A nanobody against a DUF5678 domain-containing protein

The starting design was a 121-residue nanobody, modelled against a DUF5678 domain-containing protein from a candidate division TA06 bacterium.

Target sequence: MAKPTTTKIPGALLDELTAASIDDPKWLAENYSALVRRYPDQFVAVFNKKVVGSHRDISELMRLVDRRLPRVSKLVSTEYLTSKKATVIL

Starting nanobody: QVQLVESGGGLVQPGGSLRLSCAASGITSIELAMGWYRQAPGKQRELVARSFNGGRTKYADSVKGRFTISRDNDKSTVYLQMNSLKPEDTAVYYCNILYFDIEEDEFLISWGQGTQVTVSS

Computed backbone of the complex, before any changes:
């Protein structure tokens, strides 16, 4: 039986891929309402359009991401997801 | 573990068309890109087309205007529509996926087994 070939992505190609594939700040903005429904009143960490962690405290979130996924922890985007609506006072 | 299933190769006359498909599966993968490479006898494997998860695409100069890479947004599936095929397009076509494996904490490339495309009169 043939085995699939799996190897590490070379660094130069990885840099190209992350630059071309990652637009998480835009994705977070476009998906904010849906994310608030799933992760209300907490921070999320996102890598390539996927939530890889959530926590109420940003320092604890980054500690968890650093521990679990050290290779992507510097690449994640974070956002606080508030369920509270802004009140305009004029 | 990511698995790739390729289909759609075959024998076709010059000027003909083929559509290749490749489906990826894996429970811990974060996809960065999927693409197609090809290898003709006696030659090195070369990039044909790549679809980045952000929506950008990249093509080899030799196939621009004739080949189109596309994907199913709800599945990790990529397609290669090959039009105006030439004998020079004869090769084994390999799908690949470039991804981050959450469990391995590693950026990986996985390859399919290949599908033969033969363009001959």
């Amino acid at each position: 039986m043939a085995k699939p070939t799996t190897t590490k992505i070379p660094g130069a190609l990885l840099d190209e891929l992350t630059a071309a594939s990652i637009d998480d700040p835009k994705w977070l903005a476009e998906n904010y309402s849906a994310l608030v429904r799933r992760y209300p009143d907490q921070f999320v960490a996102v890598f390539n359009k996927k939530v890889v962690g959530s926590h109420r405290d940003i320092s604890e979130l980054m500690r968890l991401v650093d521990r679990r996924l050290p290779r992507v922890s510097k690449l994640v985007s974070t956002e606080y997801l508030t369920s509270k609506k802004a009140t305009v006072i004029l | 573990q990511v698995q790739l299933v390729e289909s759609g190769g075959g024998l076709v006359q010059p000027g003909g068309s083929l559509r290749l498909s490749c489906a990826a599966s894996g429970i811990t993968s974060i996809e960065l890109a999927m693409g197609w490479y090809r290898q003709a006898p006696g030659k090195q494997r070369e990039l044909v087309a790549r679809s980045f998860n952000g929506g950008r695409t990249k093509y080899a100069d030799s196939v621009k205007g004739r080949f189109t890479i596309s994907r199913d947004n709800d599945k990790s599936t990529v397609y290669l529509q090959m039009n105006s095929l030439k004998p020079e397009d004869t090769a084994v076509y390999y799908c690949n996926i470039l991804y981050f494996d959450i469990e391995e904490d590693e950026f990986l490339i996985s390859w399919g087994q290949g599908t033969q495309v033969t363009v001959s009169s």

Numbering runs sequentially along each chain rather than by an antibody scheme. All structures and outcomes here were computed, and none was measured.

The end of CDR3 and the following framework lay along the target's N-terminal segment, with binder F107, I109 and W111 making backbone hydrogen bonds to target I9, T7 and T5. Binder L98, F100 and F107 covered a hydrophobic surface that included target I9, L13, L14, L17, F47, L69 and V72. Binder D105 and E106 met target R71, while CDR1 and CDR2 rested against the helix carrying target E16 to S21 and the turn around target N48. This design was the first incumbent, the running best on which each variant was built.

The first variant, I102V, shortened a CDR3 side chain that lay against target L69. It was predicted to be tolerated, and the incumbent stayed. Valine still reached L69, so the extra carbon seemed dispensable.

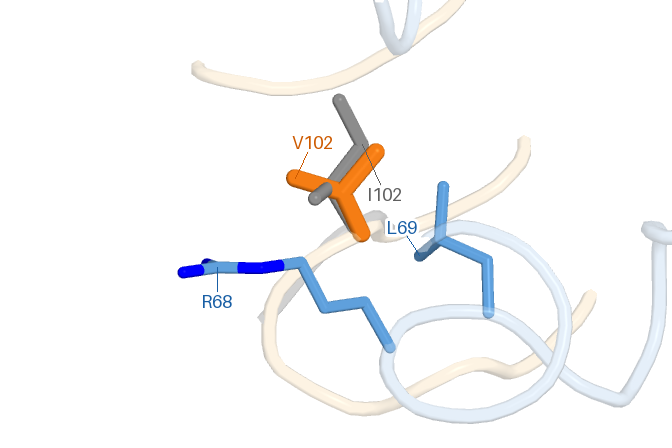
I102V beside target R68 and L69, with the old side chain gray, the new one orange and target residues blue. These views use one predicted model apiece and draw its polar contacts as dashes; only those that persist from model to model count as bonds in the text.

L98D/F107V altered two CDR3 residues: the leucine had contacted target I9, L13 and L17, and the phenylalanine target I9, L14, F47 and V72. The pair was predicted to be severely damaging, and no reliable binding pose emerged. Putting a charge against a hydrophobic surface and removing a large ring could each be costly, but their effects were not separated.

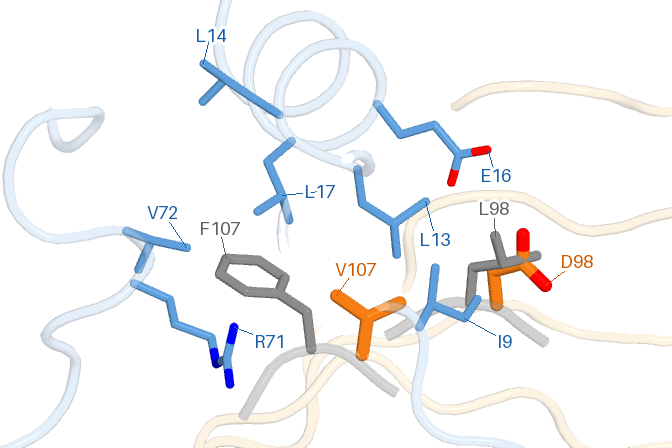
L98D/F107V with target I9, L13, L14, L17 and V72.

R50K/L108I made two conservative exchanges, at a CDR2 arginine that grazed target L13 and L17 and a CDR3 leucine resting on target T6 and K8. It scored far below the incumbent and could not be placed with confidence. The old contacts do not explain so large a loss.

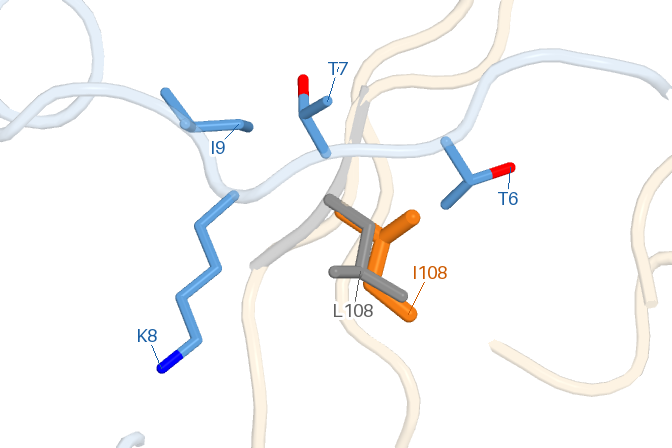
L108I laid onto the earlier design's pose, with target T6 to I9.

R56G removed a CDR2 side chain that only brushed target A20. Predicted affinity was essentially unchanged. Glycine made no consistent contact, suggesting that the arginine had contributed little in this design.

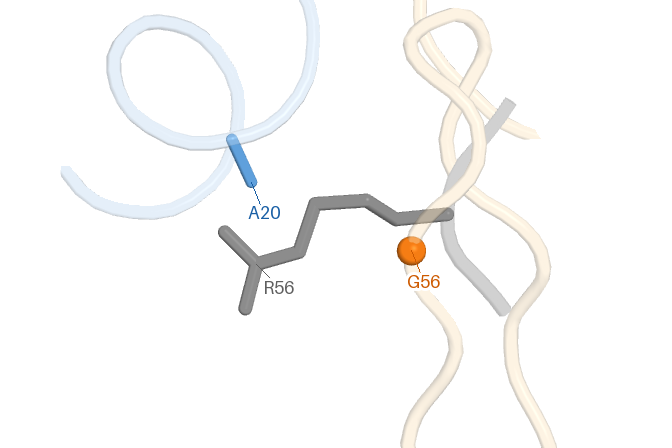
R56G near target A20.

In G54N/I102E, the CDR2 glycine had been in marginal contact with target S21 and K49, and the isoleucine had touched target L69. The predicted effect was negative. The asparagine hydrogen-bonded to target A20 and K49, and the glutamate formed a salt bridge with target R68. However, CDR1 lost its backbone hydrogen bonds to target N48 and S21 and its packing on target F47, which may have outweighed those gains.

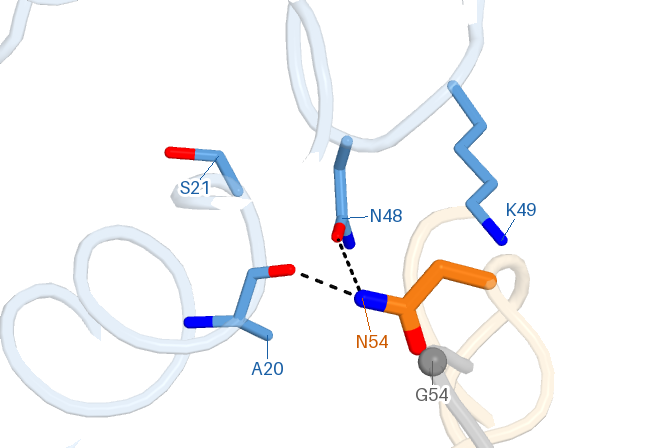
G54N with target A20, S21, N48 and K49.

S29A/Y99V changed a CDR1 serine just touching target K50 and a CDR3 tyrosine just touching target T6 and I9. It was expected to reduce affinity, and the pose became uncertain. Such slight contacts offer no explanation, though either residue might have supported its loop's shape.

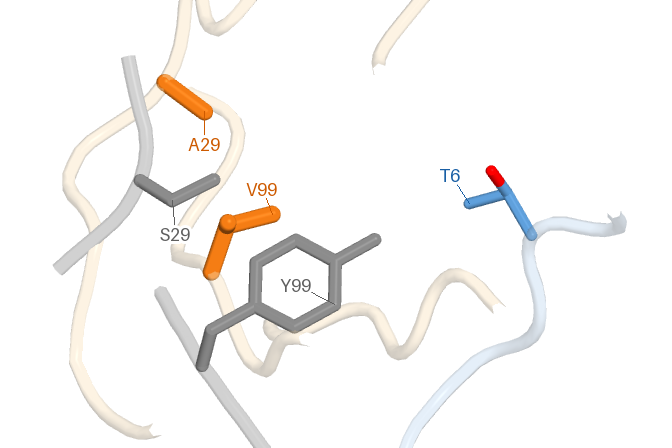
S29A/Y99V with target T6.

E106Q neutralized a CDR3 glutamate that lay against target K8 and formed a salt bridge with target R71. It scored level with the incumbent. Glutamine lost the bridge but packed against both residues, so this charge appeared optional.

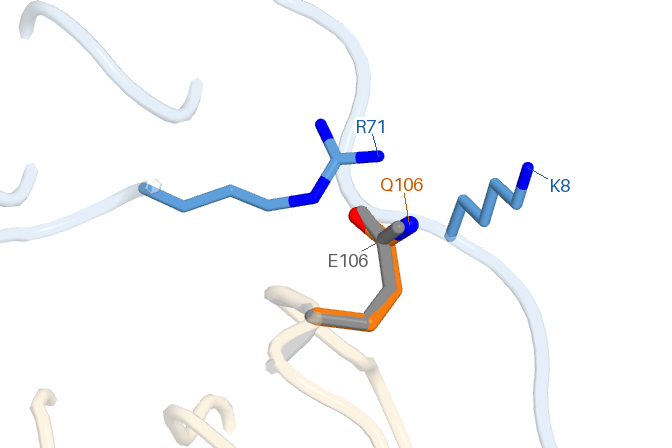
E106Q with target K8 and R71.

G54T/F107L enlarged the glycine near target S21 and K49 and replaced the ring contacting target I9, L14, F47 and V72. This was predicted to be damaging, with no dependable pose. Leucine may have filled the hydrophobic site less well than phenylalanine, although the threonine could also have been responsible.

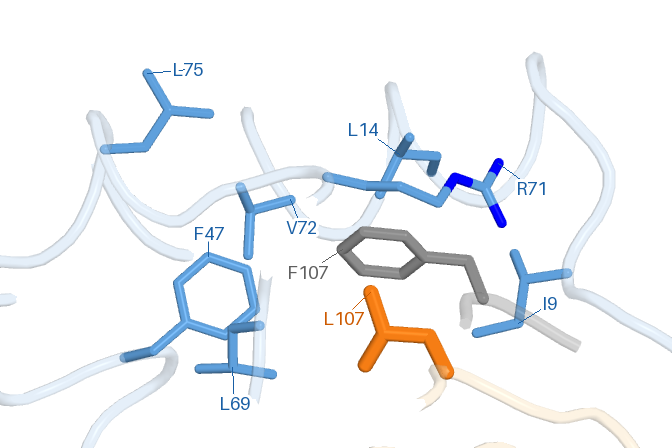
F107L with target I9, L14, F47, V72 and neighbours.

I109V trimmed a CDR3 residue whose backbone paired with target T7 and whose side chain lay on target I9. The predicted effect was neutral. Valine kept both interactions, as might be expected of another beta-branched residue suited to a strand.

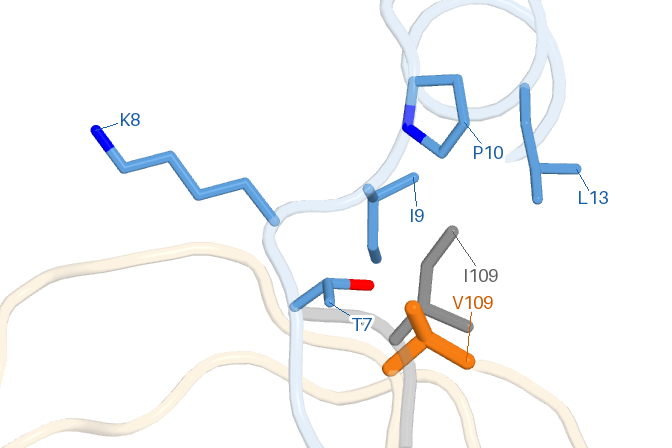
I109V with target T7 to P10 and L13.

I109H put an imidazole ring in place of the same isoleucine, beside target T7 and I9. It scored below the incumbent. Histidine retained the backbone pairing and the I9 contact, and even added a hydrogen bond to T7. The contacts therefore do not explain the loss; perhaps a bulkier residue without beta-branching suited the strand less well.

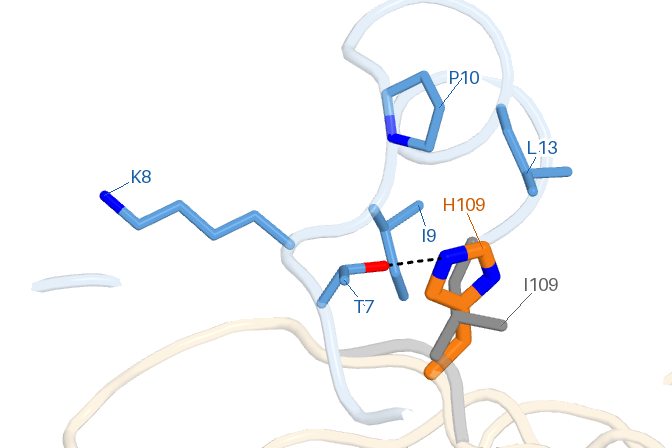
I109H with target T7 to P10 and L13.

R50L replaced the arginine skirting target L13 and L17 with a hydrophobic residue. The mutation was predicted to be tolerated, without displacing the incumbent. Leucine only grazed L13, apparently gaining little from the nearby hydrophobic surface.

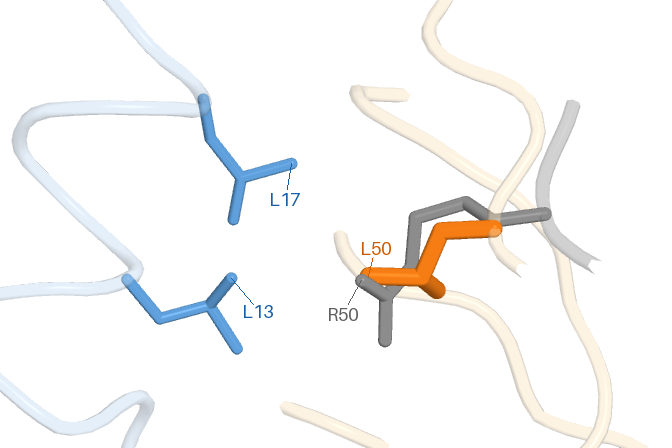
R50L near target L13 and L17.

L98Y introduced an aromatic ring where leucine had met target I9, L13 and L17. It was expected to enhance affinity and became the incumbent. Tyrosine contacted the same residues, so the likely benefit was fuller coverage of this patch by a broader side chain.

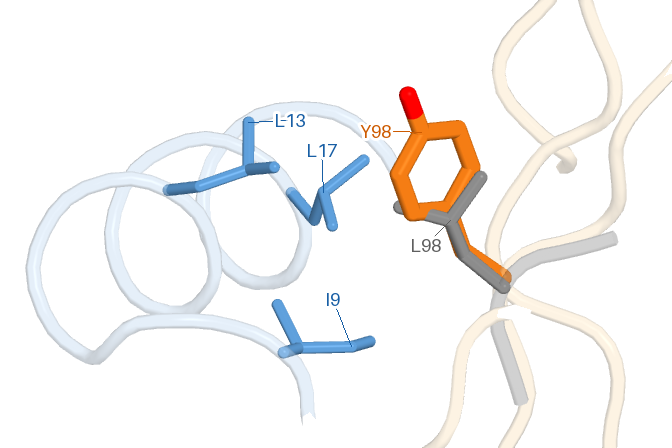
L98Y with target I9, L13 and L17.

On that background, D105N/I109T changed the CDR3 aspartate lying along target L69, P70 and R71, together with the isoleucine beside target T7 and I9. It scored about the same as the incumbent. Asparagine kept the packing but lost the hydrogen bond to the R71 backbone, while threonine kept the T7 pairing but left I9. Neither lost contact seemed essential.

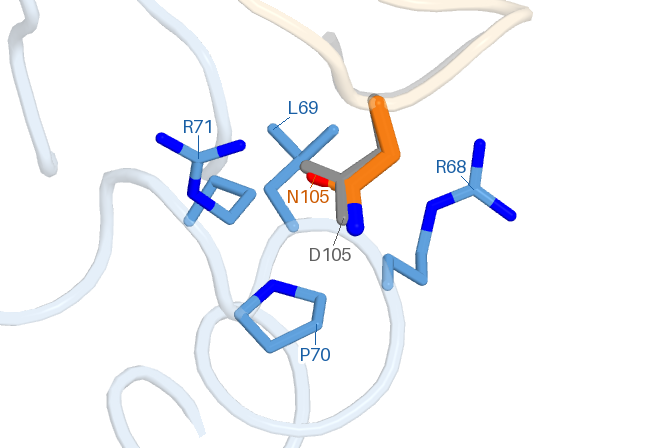
D105N with target R68 to R71.

I109T was then made alone, again replacing the side chain on target I9. Predicted affinity hardly moved. The I9 contact disappeared and the backbone bond to target T7 survived. Taken with valine and histidine, this suggested that a compact, beta-branched shape mattered more here than hydrophobicity.

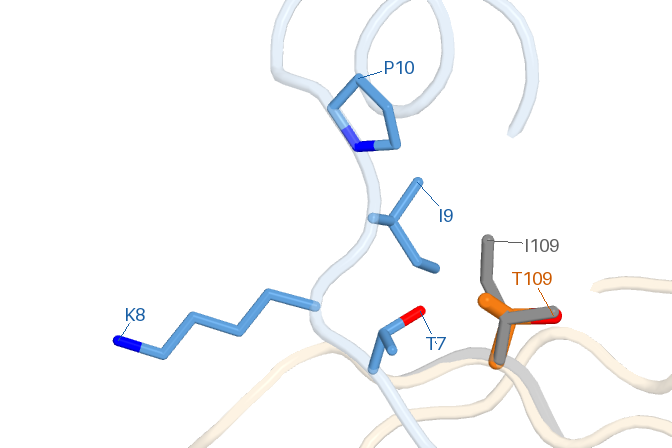
I109T with target T7 to P10.

N53T exchanged a CDR2 asparagine that hydrogen-bonded to target N48. It was predicted to be advantageous and was carried forward alongside L98Y. Threonine bonded to the same residue, leaving no obvious explanation in the contacts, though its branched side chain may have steadied the loop.

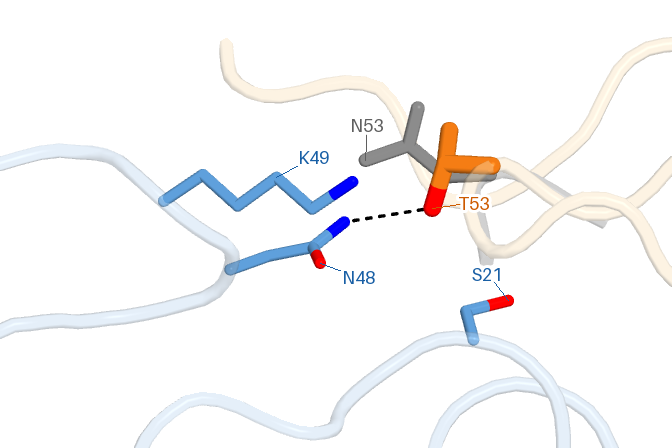
N53T with target S21, N48 and K49.

G54S/D105E added a small side chain to the glycine near target S21 and lengthened the aspartate that packed on target L69, P70 and R71 and hydrogen-bonded to R71. The predicted effect was positive, and both mutations entered the incumbent. Serine hydrogen-bonded to the backbone of target A20 and packed on S21. Glutamate kept the aspartate's contacts and added a salt bridge to R71, plausibly through its longer reach. Nearby, binder T53 and R56 gained hydrogen bonds to target K49 and A20, respectively. Either mutation, or both, could account for the improvement.

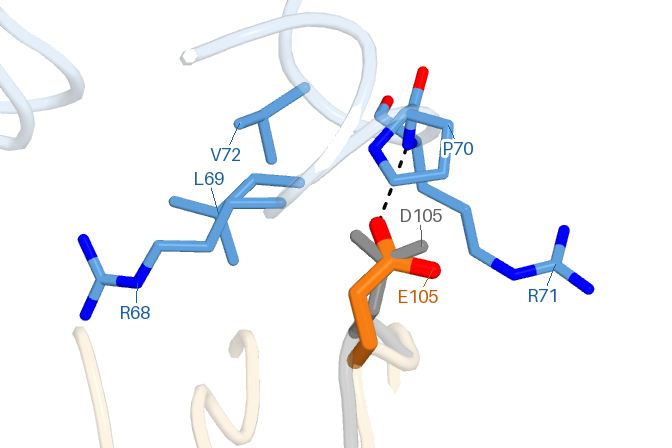
D105E with target R68 to V72.

F100V shrank a CDR3 side chain that sat against target F47, L69 and V72. It was expected to reduce affinity sharply, and no convincing pose remained. Valine was probably too short to span these residues, and as a lone mutation it gave direct evidence that the predicted interface depended on this position.

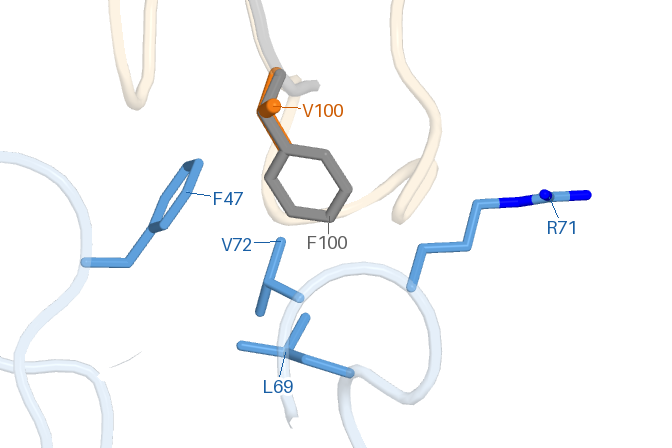
F100V laid onto the earlier design's pose, with target F47, L69, R71 and V72.

F52Y added a hydroxyl to the CDR2 ring lying on target L17, A20 and S21. It scored on a par with the incumbent and was not kept. Tyrosine preserved the packing and hydrogen-bonded to target E16, but binder E105 lost its salt bridge and a hydrogen bond to target R71, possibly offsetting the gain.

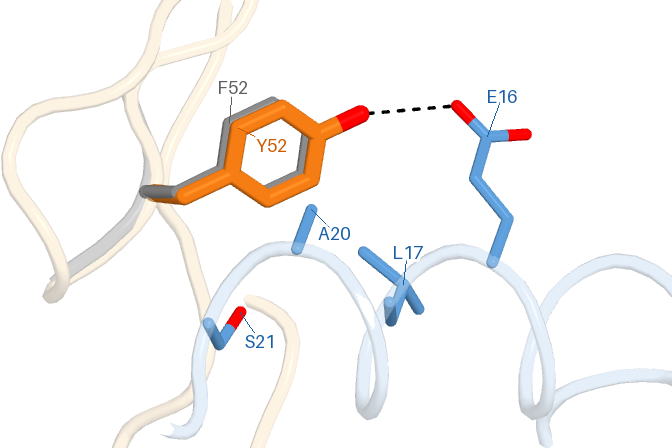
F52Y with target E16, L17, A20 and S21.

I109V was revisited on the current incumbent, where the isoleucine still met target T7 and I9. Once again it was predicted to be tolerated, with no advantage. Valine preserved both contacts, consistent with the earlier result.

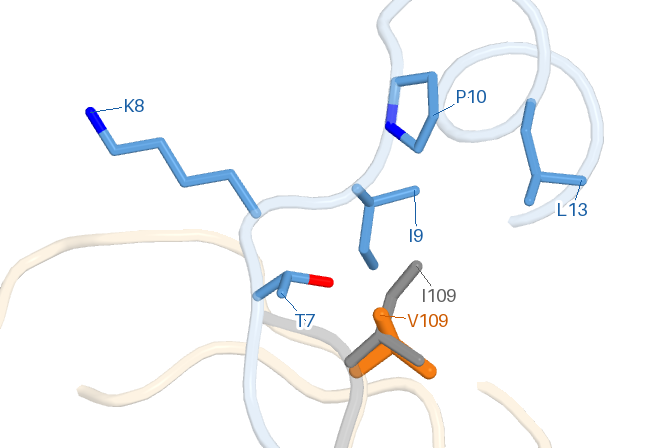
I109V with target T7 to P10 and L13.

The best design overall thus carried N53T/G54S/L98Y/D105E. It scored far above the starting nanobody, and its interface was predicted with confidence.

Final nanobody: QVQLVESGGGLVQPGGSLRLSCAASGITSIELAMGWYRQAPGKQRELVARSFTSGRTKYADSVKGRFTISRDNDKSTVYLQMNSLKPEDTAVYYCNIYYFDIEEEEFLISWGQGTQVTVSS

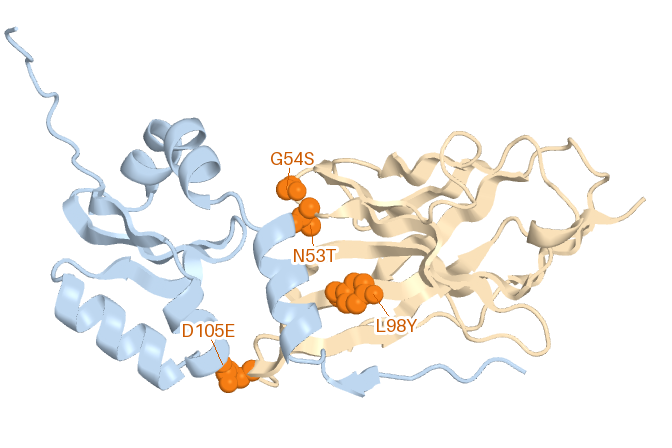
The final complex, with the target pale blue, the binder pale orange and side chains differing from the start as orange spheres.

Against this target, the predictions favored large aromatic side chains on the hydrophobic surface: binder Y98 over target I9 and L17, F100 over target F47, L69 and V72, and F107 between target I9, L14 and F47. The case for F107 was less direct, since it was only mutated alongside other residues. Binder positions 107 to 111 supplied backbone pairing with the target's N-terminal segment, and position 109 accepted isoleucine, valine or threonine.

Around that core, the predictions favored an aromatic ring at binder position 52, threonine at 53 facing target N48, and serine at 54 together with glutamate at 105, facing target A20 and R71. Binder positions 56, 102 and 106 tolerated the single mutations tried. They argued against shrinking F100, placing histidine at 109, and the combinations that removed F107, put aspartate at 98 or loosened CDR1. R50K/L108I and S29A/Y99V also warned against assuming that conservative or peripheral changes are harmless, and an added hydrogen bond or salt bridge was no guarantee of better predicted binding.